Q: A lysine sits among leucine, alanine and valine side chains on one helix of the target, a SnoaL-like protein from Lewinellaceae.

The target sequence is MPLPPATVRFFDRYAAYFTASDSLQVAAMYAFPASIFSATGQSVIMDRPAFLRDCELTFRKYDAVGVKRITHRLVGDSPINGVIRLVEMEWIFLDQAGERLTDFRTRYIVRDFNGHLIILGVVEVDETERLEQLLDTEA

The starting binder, a 75-residue minibinder, is SKEKQKIVKLLIRLERKIEKLFARIFGGSSSSSSFSAQYAFARAANSDSENSDIARILYRLYLAVERRLRAVLDQ

Folding the sequences together gives this model.
Amino acid sequence: MPLPPATVRFFDRYAAYFTASDSLQVAAMYAFPASIFSATGQSVIMDRPAFLRDCELTFRKYDAVGVKRITHRLVGDSPINGVIRLVEMEWIFLDQAGERLTDFRTRYIVRDFNGHLIILGVVEVDETERLEQLLDTEA
Amino acid sequence: SKEKQKIVKLLIRLERKIEKLFARIFGGSSSSSSFSAQYAFARAANSDSENSDIARILYRLYLAVERRLRAVLDQ
């Protein structure tokens, strides 16, 4: 089944900004407050300045531990109701030589109003585990 | 540098351990991706709960780790 074109366009743009470490453009694709759900709990990002600070630090952490290229694959798009979709992305982190450092899945809760998409929240599938493995692979 | 990368990895691991401990004690009030973790720690530390002292200690430790991490990254 082909994925909806609007979903593909939105997340291709999201991934391009994410890959470029463009925190401002990434933040612009979120509605605030935004919810983050993970195995260790949940949190709410109340506003854009808070998102920018955390996102900028996160991108710097990735770079400092060897992540030099990021690619993505849109895994699925599940309508929940007339305006809410659950979209799953696979992220693949590569080093400068193009070798895979890690990969993980993220689910996005998205509001789709007449082709206008915005991210309401994020569900971490296995990011924590996979990033811990990355932290343990050096030396 | 390899020395810088090692230090950054250690600080990130320490930060994640603090977040996991906070979540274990306070019932999942933290973020594993660092988004809003500072807010969750601050809210718990300012509560009138019996565990506010523990939350305050964890918050101070989290902030100290974050400050050191930013300092290393800025080099």
């Amino acid at each position: 089944m082909p994925l909806p074109p609007a979903t593909v366009r939105f997340f291709d743009r999201y991934a391009a900004y994410f890959t470029a470490s463009d925190s401002l453009q990434v933040a612009a694709m979120y509605a605030f407050p935004a919810s983050i759900f993970s195995a260790t709990g949940q949190s709410v990002i109340m506003d854009r300045p808070a998102f920018l600070r955390d996102c900028e630090l996160t991108f710097r952490k990735y770079d400092a531990v060897g992540v030099k290229r990021i690619t993505h694959r849109l895994v699925g798009d599940s309508p929940i109701n007339g305006v809410i979709r659950l979209v799953e992305m696979e992220w693949i982190f590569l080093d400068q030589a193009g070798e895979r450092l890690t990969d993980f899945r993220t689910r996005y809760i998205v509001r789709d109003f007449n082709g206008h998409l915005i991210i309401l929240g994020v569900v971490e599938v296995d990011e924590t585990e996979r990033l811990e493995q990355l932290l343990d692979t050096e030396a | 540098s390899k020395e810088k990368q090692k230090i950054v990895k250690l600080l990130i691991r320490l930060e994640r351990k603090i977040e996991k401990l906070f979540a274990r004690i306070f019932g999942g009030s933290s973020s594993s991706s660092s988004f809003s973790a500072q807010y969750a720690f601050a809210r718990a530390a300012n509560s009138d709960s019996e565990n506010s002292d523990i939350a305050r200690i964890l918050y101070r430790l989290y902030l100290a780790v974050e400050r050191r991490l930013r300092a290393v990254l800025d080099q």

How are its mutants judged?

A: Every structure is predicted, and each verdict on binding is computed from those models, not measured.

Q: What does the binder's serine 30 to valine do?

A: It leaves predicted binding about the same and is not kept. The starting design has no reliable docking position, and this loop valine only grazes the target's Thr40.

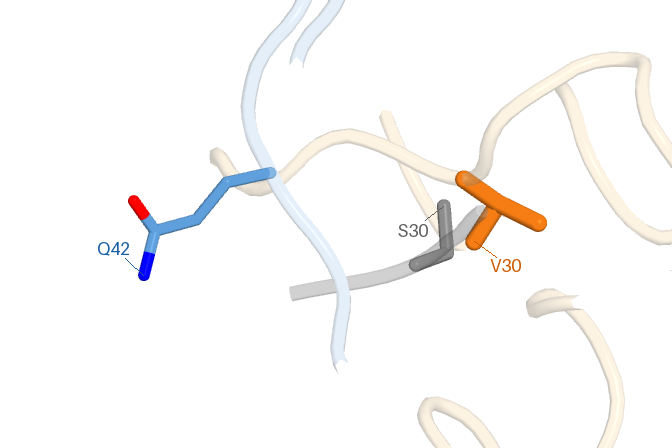
Serine 30 to valine near target Gln42, with old side chains gray, new ones orange and target residues blue. These views use one predicted model apiece and draw its polar contacts as dashes; the discussion ignores those that don't recur across predictions.

Q: What about glutamate 66 to aspartate, leucine 69 to valine, arginine 70 to valine and leucine 73 to glutamine?

A: This third-helix mutant ranks worse and is dropped. Neither version docks convincingly, so contacts cannot explain the difference.

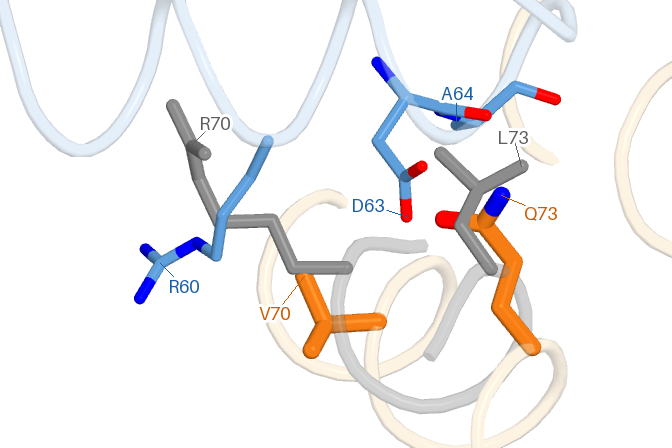
Leucine 73 to glutamine and arginine 70 to valine near target Arg60, Asp63 and Ala64, with the old binder overlaid on the new pose.

Q: And arginine 13 to serine with serine 36 to isoleucine?

A: The pair is predicted to impair binding, so the starting design stays. The binder's placement remains too uncertain to say why.

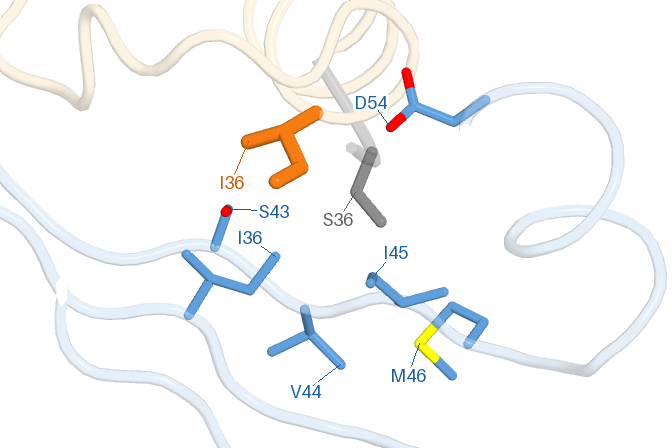
Serine 36 to isoleucine near target Ser43, Val44 and Ile45.

Q: How does leucine 73 to methionine fare?

A: It ranks better and becomes the best design so far. A credible pose emerges, with Met73 against the target's Arg60, Lys61 and Ala64. An unbranched, flexible side chain probably suits the hydrocarbon stems of those two basic residues.

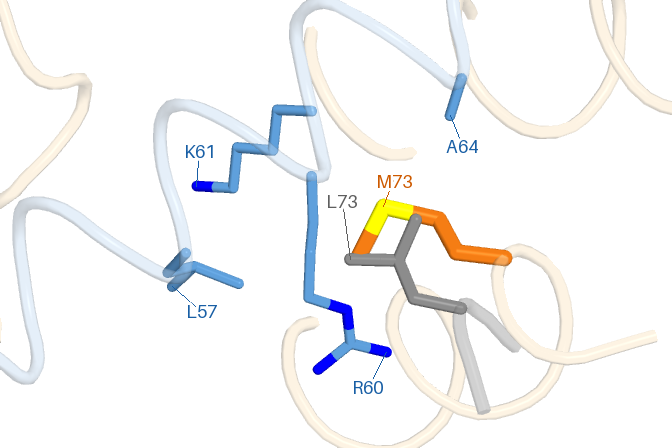
Leucine 73 to methionine beside target Arg60, Lys61 and Ala64.

Q: And valine 8 to leucine, in the first helix?

A: That is predicted to destabilize the complex and is discarded. Val8 rests on the target's Ala64, whereas the mutant has no dependable pose. There may be no room for an extra carbon.

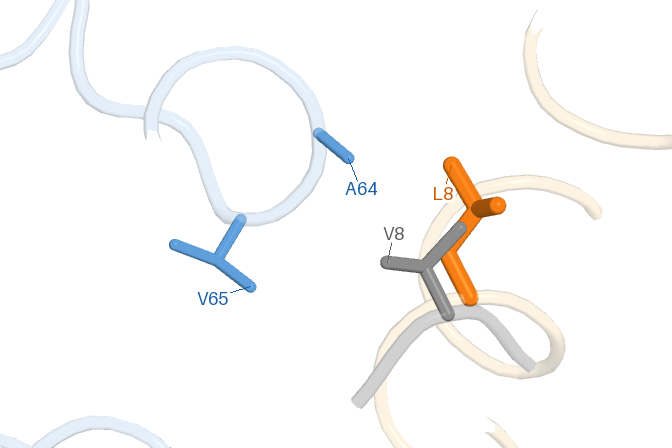
Valine 8 to leucine beside target Ala64 and Val65.

Q: What happens with arginine 13 to isoleucine?

A: The ranking hardly moves, and arginine stays. Isoleucine gives up a hydrogen bond to the backbone of the target's Leu135 but still lies against that residue, suggesting the bond is dispensable.

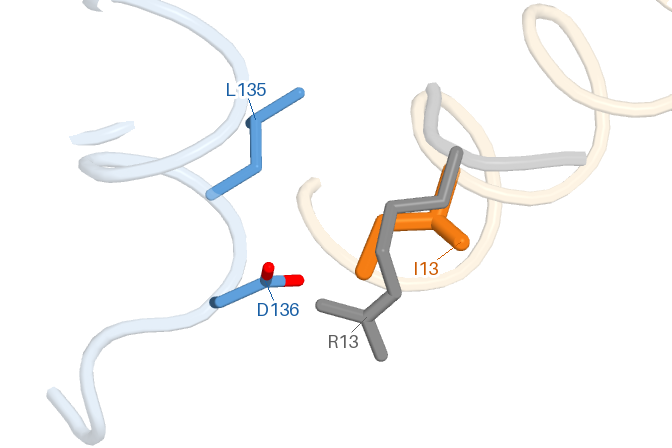
Arginine 13 to isoleucine near target Leu135 and Asp136.

Q: And arginine 70 to glutamine?

A: Predicted binding is essentially unchanged, so it is not adopted. Both residues touch the target's Leu57. Glutamine removes a positive charge near the target's Arg60, and its backbone hydrogen-bonds to that arginine, with no evident net benefit.

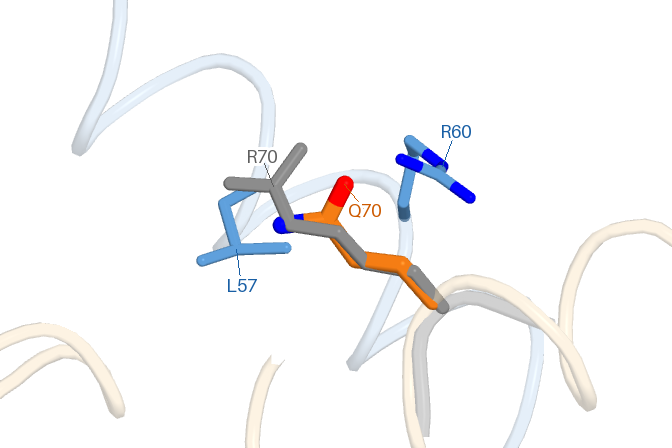
Arginine 70 to glutamine beside target Leu57 and Arg60.

Q: What of glutamine 5 to lysine, lysine 6 to leucine, arginine 16 to glutamine and serine 29 to asparagine?

A: This mutant ranks far worse and is rejected. It no longer docks reliably. Previously, Gln5 hydrogen-bonds to the backbone of the target's Val65 and Arg16 forms a salt bridge with its Glu132, while the other two make only glancing contact. Losing that charge pair may contribute, but no mutation is isolated.

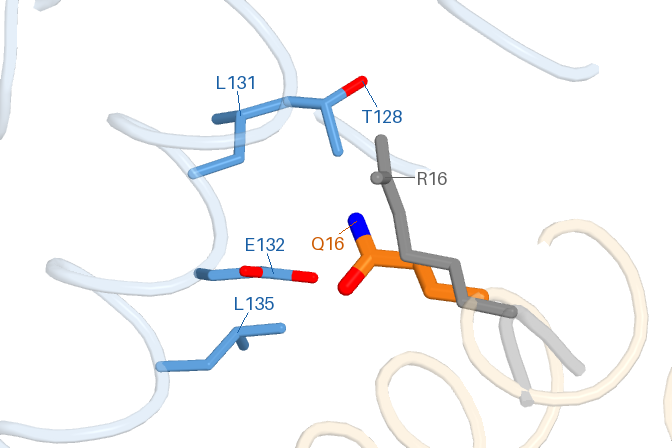
Arginine 16 to glutamine near target Thr128, Glu132 and Leu135.

Q: And glutamine 5 to methionine, glutamate 15 to glutamine, serine 29 to alanine and serine 31 to threonine?

A: Together they are predicted to improve binding, and all are carried forward. Met5 gives up the hydrogen bond to the target's Val65 but nestles against both it and Ala139, a plausible nonpolar fit. Gln15 replaces a salt bridge to the target's Lys61 with a hydrogen bond, and the two loop residues touch only lightly. Credit belongs to the group.

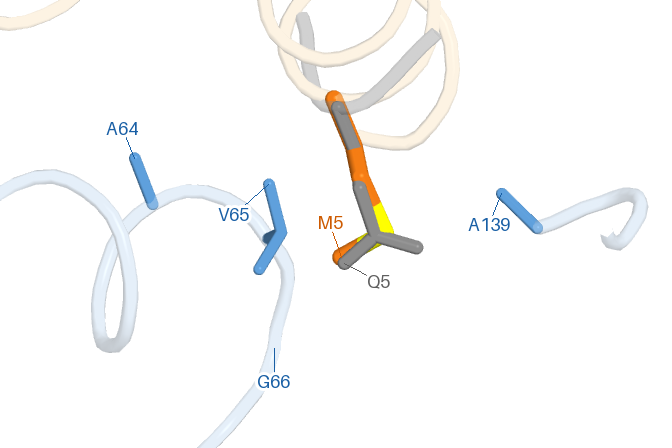
Glutamine 5 to methionine near target Val65 and Ala139.

Q: What does arginine 16 to alanine do?

A: It is predicted to impair binding, so arginine remains. Arg16 bridges to the target's Glu132 and hydrogen-bonds to the backbone of its Thr128, while alanine makes no lasting contact. Reach and positive charge seem useful here.

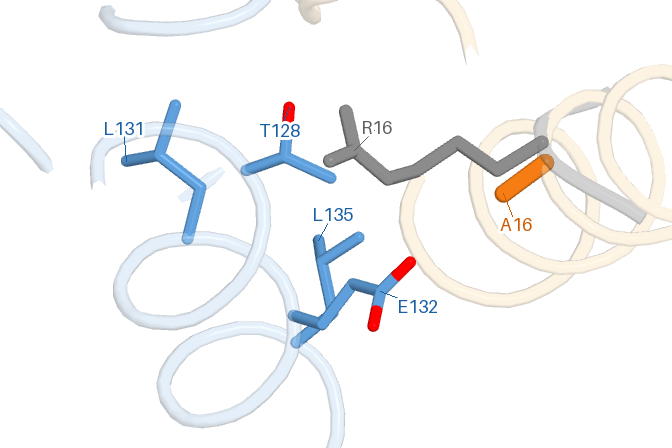
Arginine 16 to alanine near target Thr128 and Glu132.

Q: How about glutamine 15 to aspartate with serine 32 to arginine?

A: The mutant ranks much worse and is set aside. Gln15 hydrogen-bonds to the target's Lys61, and Ser32 touches its Ile36 and hydrogen-bonds to its Glu124, but the mutant has no trustworthy pose. Both new charges look complementary, so a poor fit in size may be responsible.

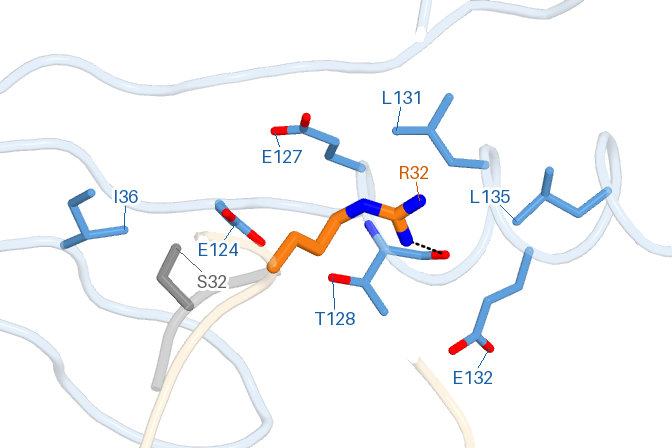
Serine 32 to arginine near target Ile36, Glu124 and Glu127.

Q: And arginine 13 to lysine with phenylalanine 35 to serine?

A: This pair is predicted to stabilize the complex and joins the best design so far. Lys13 stays against the target's Leu135, trading the hydrogen bond there for a salt bridge with Asp136. Phe35 has no consistent partner, whereas Ser35 touches the target's Ala50 and hydrogen-bonds to its Asp54 through both hydroxyl and backbone. Either mutation could drive the gain.

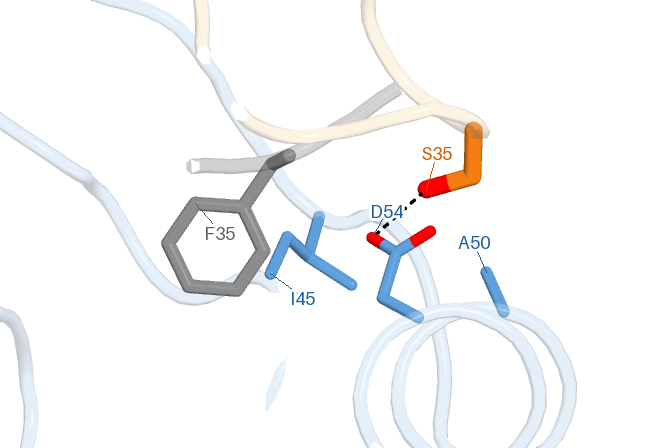
Phenylalanine 35 to serine near target Ala50 and Asp54, with the old binder overlaid on the new pose.

Q: What about lysine 6 to arginine, isoleucine 12 to glutamate, glutamine 15 to lysine and alanine 29 to valine?

A: They are predicted to impair binding severely, and none is kept. The pose becomes uncertain. Glu12 puts a charge where isoleucine lies against the target's Lys61 and Leu135, and Lys15 replaces a hydrogen-bond partner of Lys61 with a like charge. Both are plausible causes, though neither is tested alone.

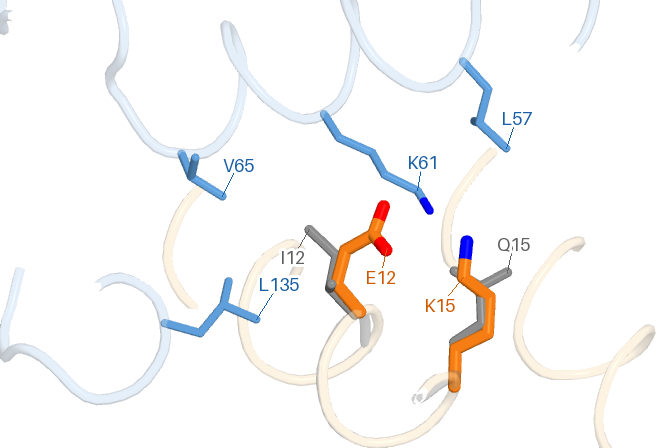
Isoleucine 12 to glutamate and glutamine 15 to lysine near target Lys61 and Leu135, overlaid on the earlier pose.

Q: And isoleucine 12 to phenylalanine, serine 35 to arginine, serine 36 to phenylalanine and arginine 70 to aspartate?

A: A large drop in rank rules this mutant out. No clear docking survives. The mutations remove the Ser35 hydroxyl that bonds to the target's Asp54 and the Ser36 hydroxyl that bonds to its Val44 backbone. Three side chains grow at once, so crowding is possible, but blame cannot be assigned.

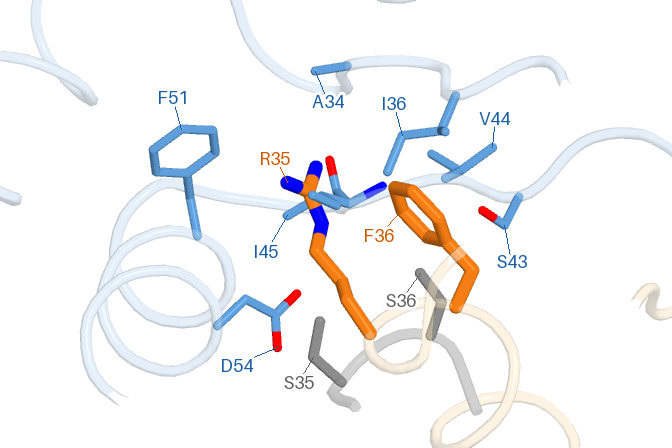
Serine 35 to arginine and serine 36 to phenylalanine near target Val44, Ile45 and Asp54, overlaid on the earlier pose.

Q: What does methionine 73 to leucine do in this background?

A: The reversal ranks worse, and methionine stays. Met73 spans the target's Arg60, Lys61 and Ala64, while leucine reaches only Arg60. Some binder loop contacts with the target's Thr40 and Gly41 also vanish. Methionine's broader coverage again appears to matter.

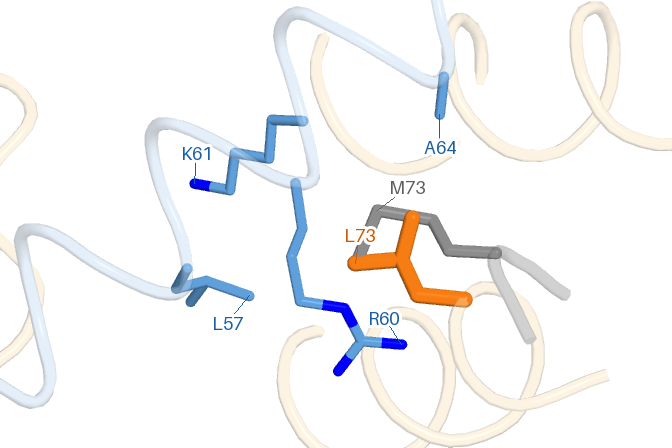
Methionine 73 to leucine beside target Arg60, Lys61 and Ala64.

Q: And lysine 2 to arginine with serine 36 to tyrosine?

A: They are predicted to improve binding and are both retained. Tyr36 exchanges serine's hydrogen bond for packing against the target's Ser43 and Val44, while Arg2 has less contact with the target's Ala139 than lysine does. The ring's surface on the strand is the likelier contributor, although the two are not separated.

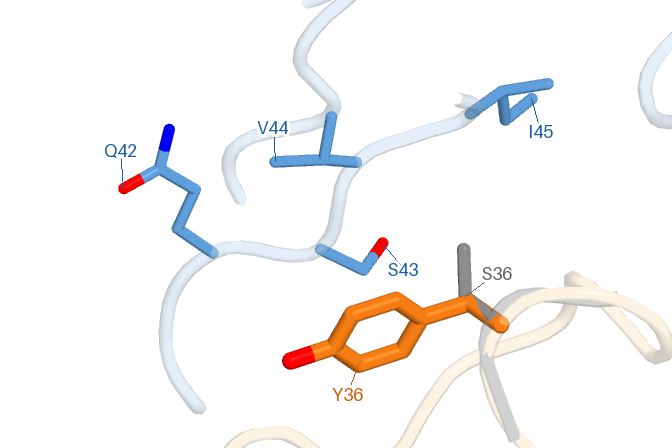
Serine 36 to tyrosine beside target Ser43 and Val44.

Q: How does serine 33 to alanine fare?

A: It is predicted to stabilize the complex and is kept. Ala33 loses a hydrogen bond to the target's Asp54 and only brushes Ser43, Ile45 and Asp54. Elsewhere, the binder's Gly28 gains a backbone-to-backbone hydrogen bond with the target's Gln42, and Ala23 meets its Thr40. The benefit may come from the loop resettling.

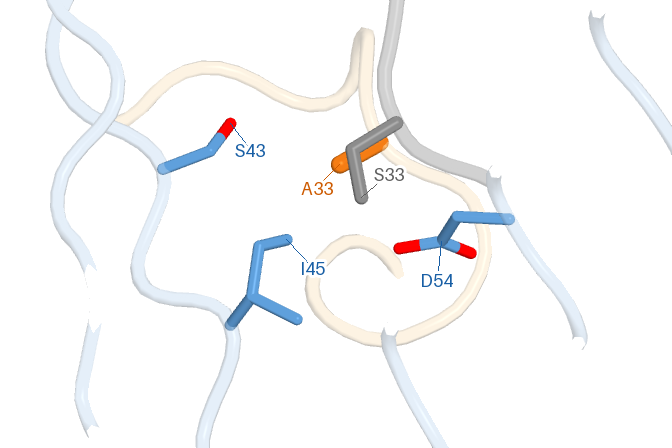
Serine 33 to alanine near target Ser43, Ile45 and Asp54.

Q: Which design is best overall?

A: That last mutant, which ranks far better than the start and has a confidently predicted interface.

Its sequence is SREKMKIVKLLIKLQRKIEKLFARIFGGASTSASSYAQYAFARAANSDSENSDIARILYRLYLAVERRLRAVMDQ

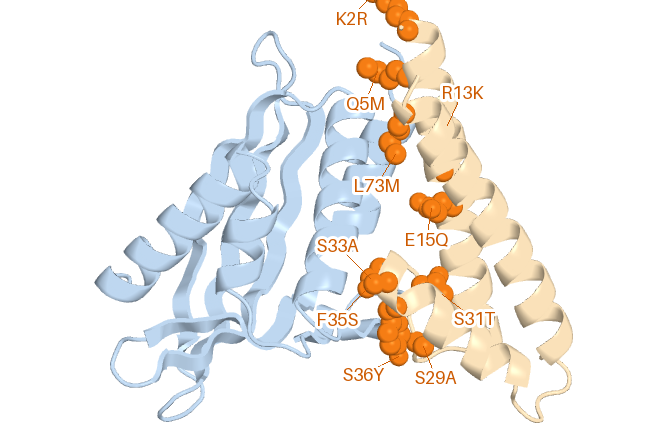
The final complex, with the target pale blue, the binder pale orange and side chains that differ from the start as orange spheres.

Q: What does this target want from a binder?

A: The predictions favor well-fitted nonpolar side chains on the target's helices: Met73 across Arg60, Lys61 and Ala64, Val8 on Ala64, Met5 on Val65, and Ile12 against Lys61 and Leu135. Around them, the models place the binder's Gln15 by the target's Lys61, and its basic Lys13, Arg16 and Lys20 by the target's Asp136, Thr128 and Glu132, respectively.

Near the target's strand, they favor a binder with alanine at 33, loop backbone bonds to Gln42, a small hydrogen-bond donor at 35 for Asp54, and tyrosine at 36 on Ser43 and Val44.

They disfavor leucine at binder positions 8 and 73 and alanine at 16. Charge or bulk at 12 and charge at 15 also look risky, though that evidence comes only from combined mutations.